Engineer: The target is the crossover junction endodeoxyribonuclease RuvC from Candidatus Magasanikbacteria.

Target sequence: MVILGIDPGFGRIGWGIIEGSGNDWAYVAHGCIETSAAHELSRRLFDLSEALDSIIDMYHPDLAAIESLFFNKNVTTGIQVAHARGVILLSCFKRKIEIVERTPSQVKQAVVGHGAATKDQIQKMIGLHLHLKTPITQDDAADAIAIALSAR

Starting binder sequence: QKPVPLRMLMTINLAKRDPDDVFEVISRFLNEEDKEKLRKALEEVKSGKYGGLEIEIEIEDEEEGSKYFRARPTDAQ

Backbone model:
Amino acid sequence: MVILGIDPGFGRIGWGIIEGSGNDWAYVAHGCIETSAAHELSRRLFDLSEALDSIIDMYHPDLAAIESLFFNKNVTTGIQVAHARGVILLSCFKRKIEIVERTPSQVKQAVVGHGAATKDQIQKMIGLHLHLKTPITQDDAADAIAIALSAR
Amino acid sequence: QKPVPLRMLMTINLAKRDPDDVFEVISRFLNEEDKEKLRKALEEVKSGKYGGLEIEIEIEDEEEGSKYFRARPTDAQ
């Protein structure tokens, strides 16, 4: 089974790919997509869609795990993230990819064993779950891989 | 002033993916010169020297493909 994990933000989206079954999971890839702040929203969403579709075409995920949207900040920023999430959901649906949502606490519980885990704890446990030789230290990529692991 | 381009960064474990599939998908974003850079990097991985590939692409509005491209073979995870 191939799982795509997505850490949605505005302007910068982290993603990660894992592959496996049961207790045997392997790292496949990770990265980020940054869209230009100088472009209008519609162009930014188009660029995101094109980049995301290429990732889907490369890895053919069976399942996409996306972190739940949480509004505790500026309303404008939350609306922009919701637009990006809409594009992600549409791209997955068009490609017949099952979508699951996970809260930050659910991700932490699944990866570390408790809902209040630190970033360092998450990064270390990712390395153990995936048998990594070198840690994934880029925050949004590590978060995306953790989100994918939460959907195993 | 100058717009920040669309930027894609990825790190790929090529023990798990066919390099030809990687080329087919990524080349859609590349000019002809950068396609050749990608091909050479993928050949180094196929030769067994490396198990992974790090890719960075930047694309502008008025594109004939990539504005900036780097492909660097990496050790396998």

Analyst: Every structure and outcome here is a prediction, and none rests on measured binding.

Engineer: Binder loop residue Arg17 forms a salt bridge with target Glu19 and lies against target Val28 and Tyr59. Does Arg17Tyr cost us anything in binding?

Analyst: Yes, binding is predicted to drop, so the parent, our best design so far, remains the starting sequence. The mutant has no reliable pose to inspect, but a rigid ring may fit poorly where a flexible chain did.

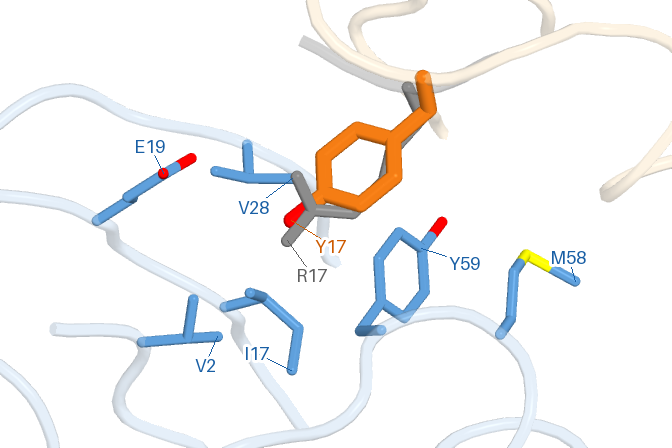
Arg17Tyr near target Glu19, Val28 and Tyr59, with the old side chain gray, the new one orange and target residues blue. Throughout, dashed lines are the polar contacts of just the one model drawn; only those that persist from model to model count as bonds in the text.

Engineer: Binder Asp61, also in a loop, hydrogen-bonds to target His39 and pairs with target Arg43. Would Asp61Gln hurt how the binder sticks?

Analyst: Yes, it's predicted to hurt, and we drop it. The mutant's placement is uncertain, though a neutral amide cannot replace the salt bridge to Arg43, which may explain the loss.

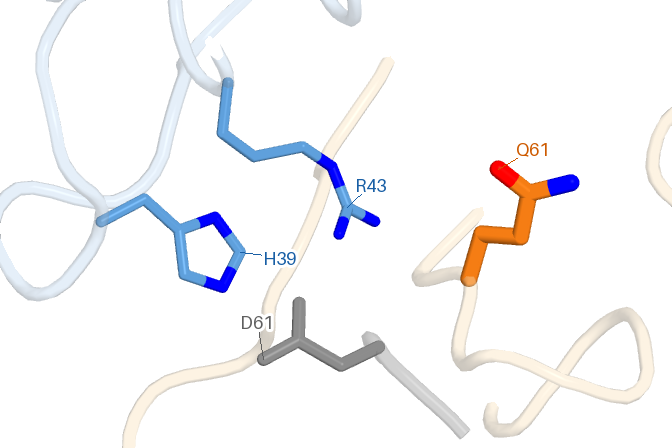
Asp61Gln overlaid on the parent's pose, beside target His39 and Arg43.

Engineer: Back to binder Arg17 and its bridge to target Glu19. Does Arg17Met reduce affinity?

Analyst: No, predicted affinity seems steady, and the parent stays. Methionine gives up the bridge and rests against target Met58 and Tyr59. Flexible nonpolar contact apparently compensates, so the charge looks dispensable.

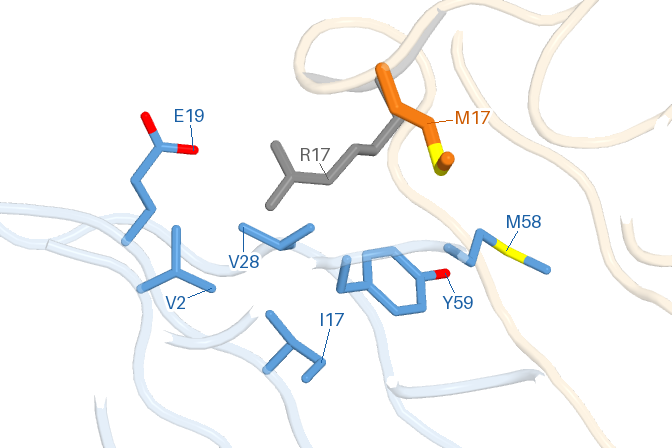
Arg17Met near target Glu19, Met58 and Tyr59.

Engineer: Leu9, in the binder's first strand, touches target Cys32 and pairs with it backbone to backbone. Does the Leu9Ile mutant bind more tightly or more loosely than the parent?

Analyst: Neither; it's predicted to bind about as well, so leucine stays. Isoleucine preserves both interactions, as suits a swap between nonpolar residues of equal size.

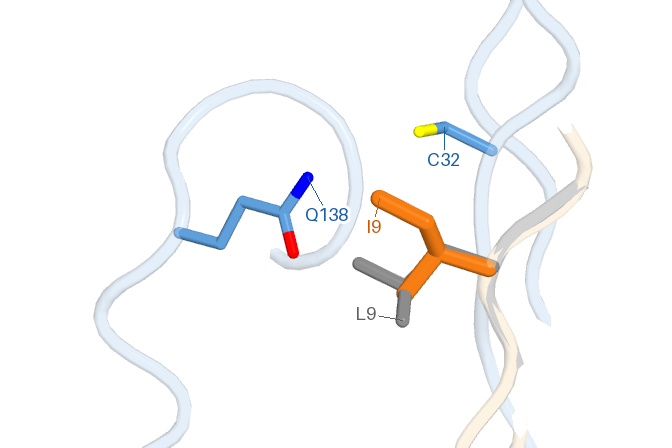
Leu9Ile beside target Cys32 and Gln138.

Engineer: Binder Leu9 sits against target Cys32, and Ile26, in the binder's first helix, against target Met58. What would you expect Leu9Thr with Ile26Val to do to binding strength?

Analyst: Probably strengthen it, by the prediction, and this mutant becomes the parent. Thr9 keeps the strand pairing and adds a hydrogen bond to the Cys32 backbone, while the shorter Val26 only grazes Met58. The new bond is a plausible cause, but neither mutation appears alone, so neither can take the credit.

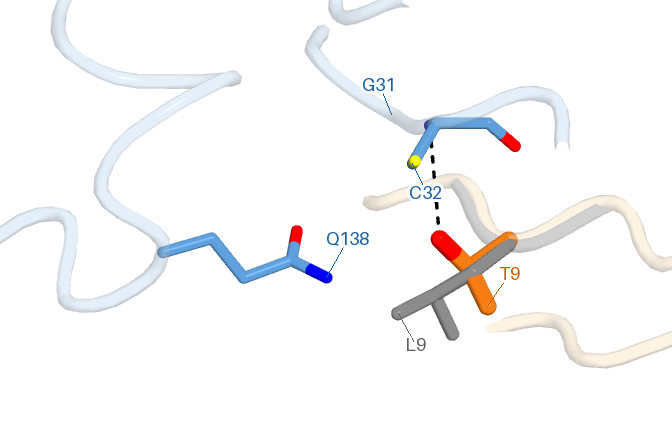
Leu9Thr beside target Gly31, Cys32 and Gln138.

Engineer: Binder Pro5, in the loop before the first strand, only brushes target Glu34, Thr35 and Ser36. Does Pro5Ile cost us any binding?

Analyst: No cost is predicted, but no gain either, so proline stays. Ile5, which has the backbone NH that proline lacks, hydrogen-bonds to the backbone of target Ser36 and touches target His39. Binder Glu62 gains a salt bridge to target Arg43, while binder Leu6 trades target Thr35 and Asp47 for Ala51. The changes may cancel out.

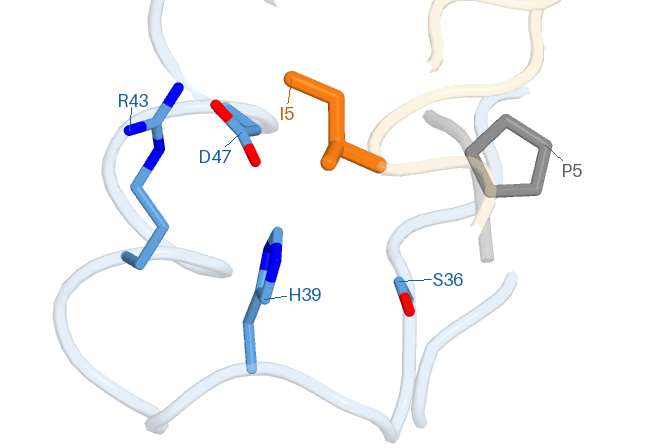
Pro5Ile near target Ser36, His39, Arg43 and Asp47.

Engineer: Binder Val4 hydrogen-bonds through its loop backbone to target Ser36, and binder Arg17 still bridges to target Glu19. Would Val4Ser with Arg17Trp hurt binding?

Analyst: Yes, the pair is predicted to hurt, and neither is kept. Ser4 retains the backbone bond. Trp17 loses the bridge and lies on target Met58 and Tyr59, and binder Val25 loses touch with target Asp57. Methionine reached the same two residues without penalty, so ring bulk is a suspect, as with tyrosine, although Ser4 could contribute.

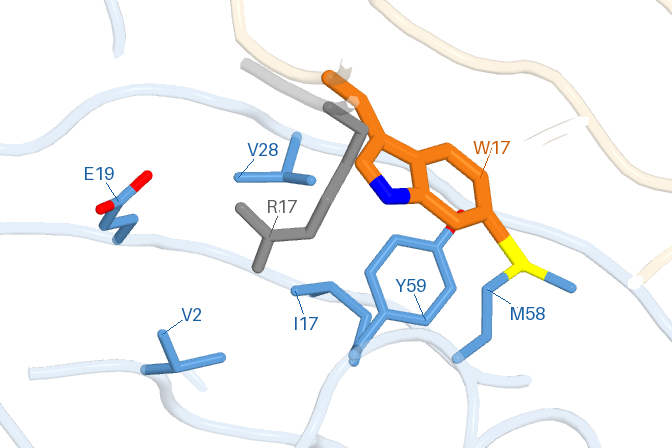
Arg17Trp near target Glu19, Met58 and Tyr59.

Engineer: The neighbouring loop residue, binder Lys16, leans on target Val28. Does Lys16Trp reduce affinity?

Analyst: Yes, predicted affinity decreases, so lysine stays. Tryptophan touches target Ala26 as well as Val28, so the contacts don't explain the loss.

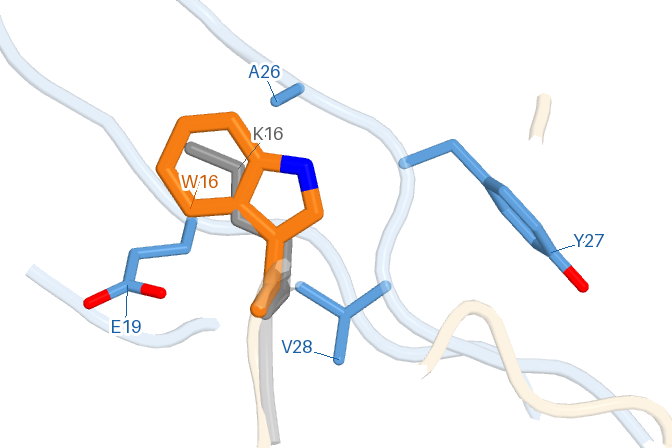
Lys16Trp near target Ala26 and Val28.

Engineer: Ile12, in the binder's first strand, makes only light contact with target Tyr27, Val28, Ala29, Met58 and Tyr59. Is Ile12Tyr a tighter or looser binder than the parent?

Analyst: Much looser in the prediction, and it is discarded. Tyrosine presses against Met58 and Tyr59. I would infer that isoleucine already fits the space between the target's strand and helix, and that a large polar ring crowds it.

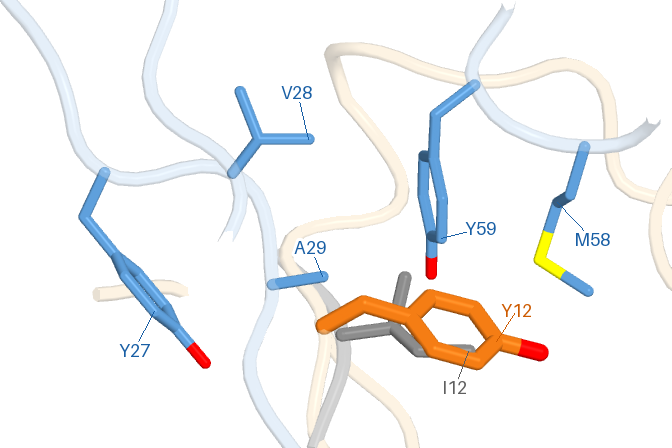
Ile12Tyr among target Tyr27, Val28, Ala29, Met58 and Tyr59.

Engineer: Next along the strand, binder Asn13 lies against target Tyr27 and Val28. It hydrogen-bonds to the Tyr27 backbone and pairs its own backbone with Val28. What do you expect from Asn13Thr?

Analyst: I expect much weaker binding, so asparagine stays. No dependable pose emerges for this mutant. Threonine is shorter and branched, and perhaps cannot reproduce the amide's bond to the target backbone.

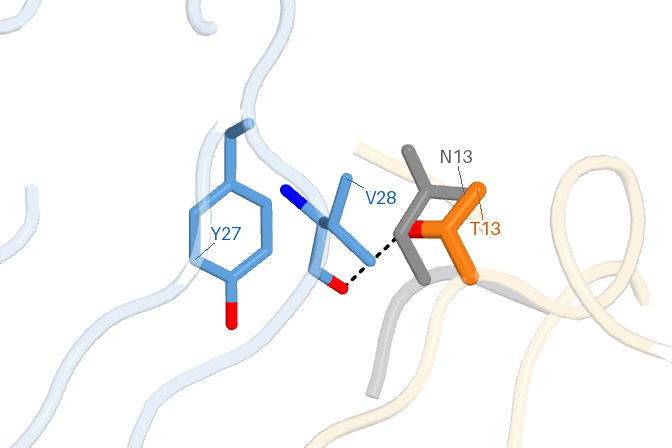
Asn13Thr beside target Tyr27 and Val28.

Engineer: Binder loop residue Glu62 sits close to target Glu50, another negative charge. Does Glu62Tyr cost us anything in binding?

Analyst: No, it brings a large predicted gain and becomes the parent. Tyr62 lies against target Phe46, Asp47 and Glu50 and hydrogen-bonds to Asp47. The backbone of binder Glu60 also gains a bond to target Arg43, though binder Leu6 loses target Thr35. The mutation likely helps by removing repulsion and covering this helix face with a ring whose hydroxyl suits an acidic neighbour.

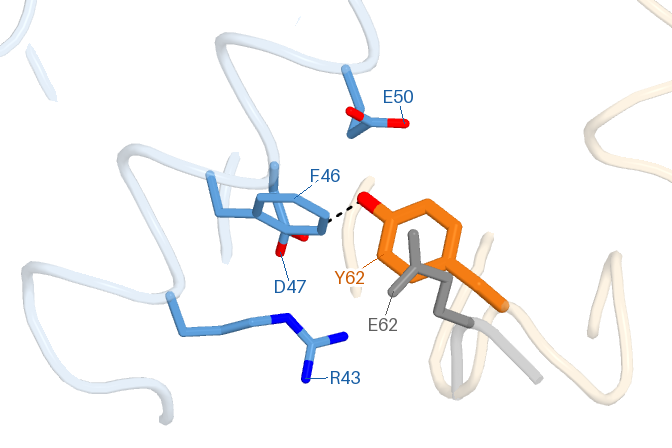
Glu62Tyr near target Arg43, Phe46, Asp47 and Glu50.

Engineer: Binder strand residue Arg7 meets target Glu34 through backbone pairing, packing and a salt bridge, but is also near the positive target Arg12. Binder Ala76, in the tail, just grazes target Lys133. Would Arg7Asn with Ala76Glu hurt binding?

Analyst: Yes, it's predicted to hurt, and the parent stands. Asn7 retains only the backbone pairing, and Glu76 still hardly reaches Lys133. Binder Gln77 loses its bond to the Lys133 backbone, and binder Pro3 leaves target Ala38. Losing the bridge may outweigh escaping Arg12, but the two mutations can't be separated.

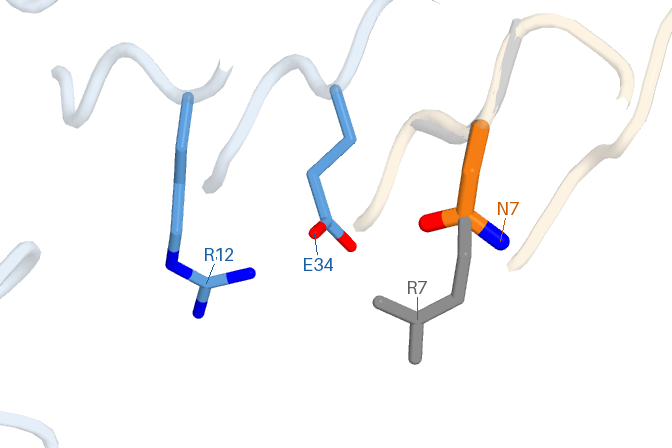
Arg7Asn near target Arg12 and Glu34.

Engineer: Binder Thr11 touches target His30, and its strand backbone hydrogen-bonds to His30 and target Tyr27. Does Thr11Ser reduce affinity?

Analyst: No, computed affinity holds steady, and threonine stays. Serine keeps all those interactions, which suggests the methyl group adds little.

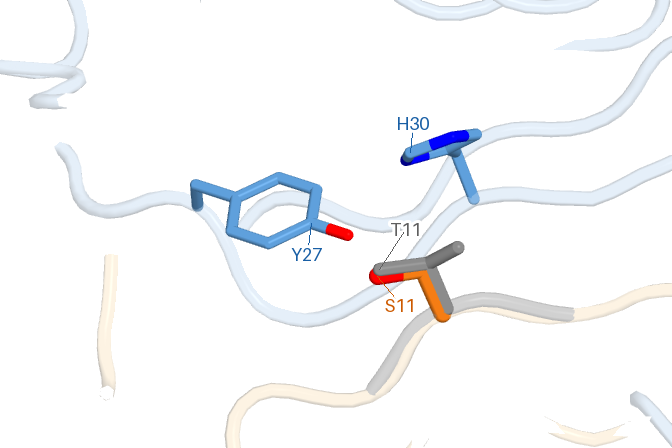
Thr11Ser beside target Tyr27 and His30.

Engineer: Phe29, in the binder's first helix, rests on target Ser54, and binder Ala76 skims target Lys133. With Phe29Tyr and Ala76Ser, is binding tighter or looser?

Analyst: Neither, in the prediction, so we keep the parent. Tyr29 adds hydrogen bonds to Ser54 and the backbone of target Glu50, while Ser76 remains peripheral. Binder Leu6 regains target Thr35, and binder Pro3 loses target Ala38. The new bonds may only repay the cost of taking water away from the hydroxyl.

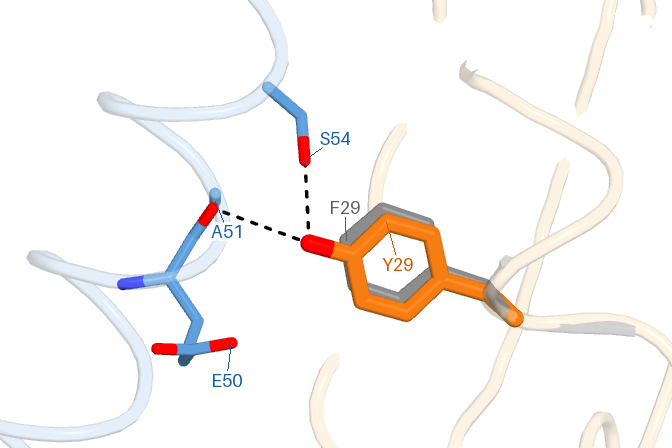
Phe29Tyr near target Glu50, Ala51 and Ser54.

Engineer: Binder strand residue Met10 nestles against target Trp15 and Met58. What would you expect Met10Glu to do?

Analyst: The prediction is stronger binding, making this the new parent. Glu10 still touches Trp15, and now both contacts and hydrogen-bonds to target Tyr59. Binder Val22 picks up Met58, while binder Pro3 loses target Ala38. The site seems to reward a chain with a nonpolar stem and a polar tip for the tyrosine hydroxyl.

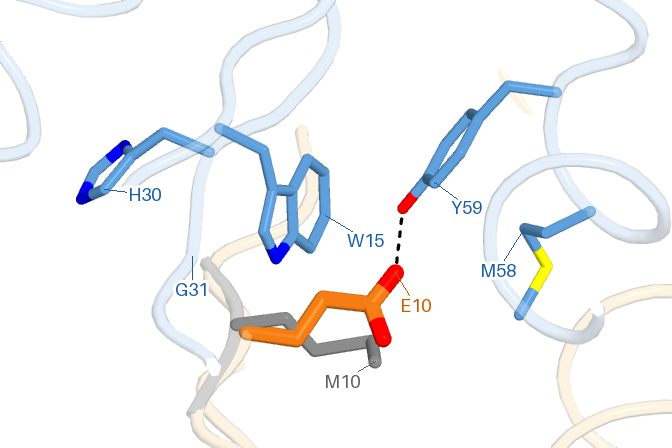
Met10Glu near target Trp15, Met58 and Tyr59.

Engineer: Given those contacts of binder Glu10 with target Trp15 and Tyr59, does Glu10Gln cost us any binding?

Analyst: No, predicted binding holds, and glutamate stays. Glutamine packs less against Tyr59 but keeps the hydrogen bond and the Trp15 contact. That points to the bond mattering more than the charge.

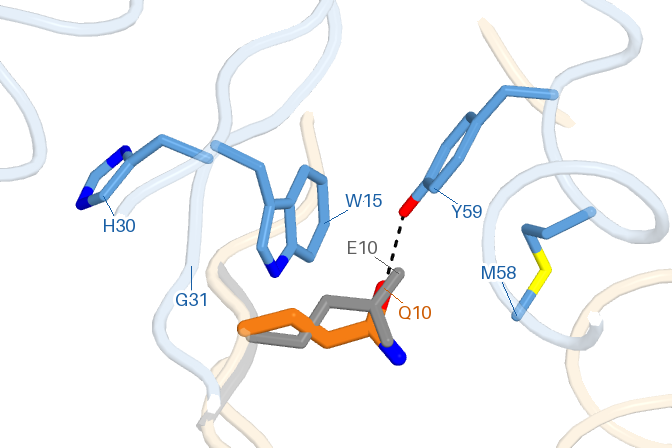
Glu10Gln near target Trp15, Met58 and Tyr59.

Engineer: Binder strand residue Met8 touches target Ala51. Binder Arg17 contacts target Glu19, Val28 and Tyr59, now with a hydrogen bond to the Tyr59 backbone too. Would Met8Arg with Arg17Pro hurt binding?

Analyst: Yes, it's predicted to hurt badly, and neither is kept. Arg8 touches target Asp47 and Ala51, while Pro17 makes no lasting contact with the target. The binder also loses the packing of Arg7 against target Glu34 and of Glu10 against Tyr59, and Asn13's bond to the target Tyr27 backbone. Proline may distort the loop, or arginine may disturb a nonpolar spot; either could unsettle the strand.

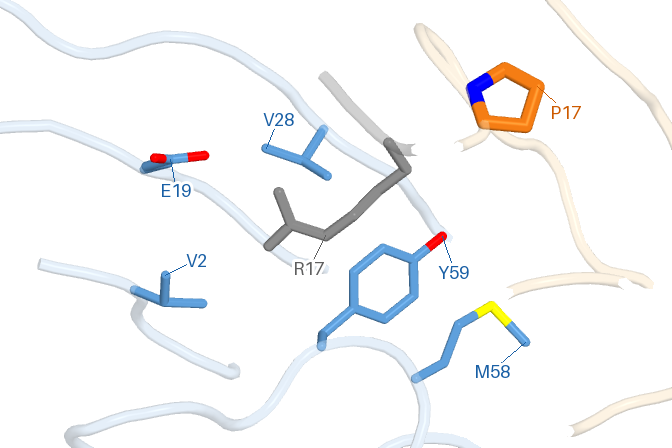
Arg17Pro near target Glu19, Val28 and Tyr59.

Engineer: Which design is best overall?

Analyst: The one carrying Leu9Thr, Met10Glu, Ile26Val and Glu62Tyr. It is predicted to bind far better than the start, with a confidently modelled interface.

Final binder sequence: QKPVPLRMTETINLAKRDPDDVFEVVSRFLNEEDKEKLRKALEEVKSGKYGGLEIEIEIEDYEEGSKYFRARPTDAQ

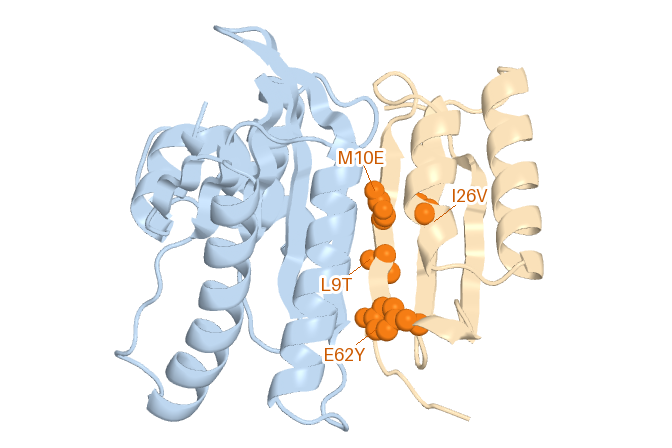
The final complex, with the target pale blue, the binder pale orange and side chains that differ from the start as orange spheres.

Engineer: What does this target want from a binder?

Analyst: The predictions favor a strand that pairs through binder positions 7, 9, 11 and 13 with target Glu34, Cys32, His30 and Val28. Along it they favor Asn13, a compact nonpolar residue at 12, and glutamate or glutamine at 10 to reach target Tyr59. Position 11 accepts serine or threonine. Arg7, Met8 and Thr9 are worth keeping, though the evidence for each comes from paired mutations.

Beside the strand, the binder's helix lays Val22, Val25 and Phe29 along the target helix bearing Ser54 and Met58, with binder Arg28 bridging to target Asp57. Position 17 suits a long, flexible side chain such as arginine or methionine. The clearest single gain is tyrosine at 62, against target Phe46, Asp47 and Glu50. Asp61 is preferred to glutamine in the starting design, although it is not among the final design's main contacts.

The predictions argue against an acid facing target Glu50, bulky rings at binder positions 12, 16 and 17, threonine at 13, and the combination of Arg8 with Pro17. Extra contacts alone do not assure a predicted gain; the side chain's size and polarity also have to suit the site.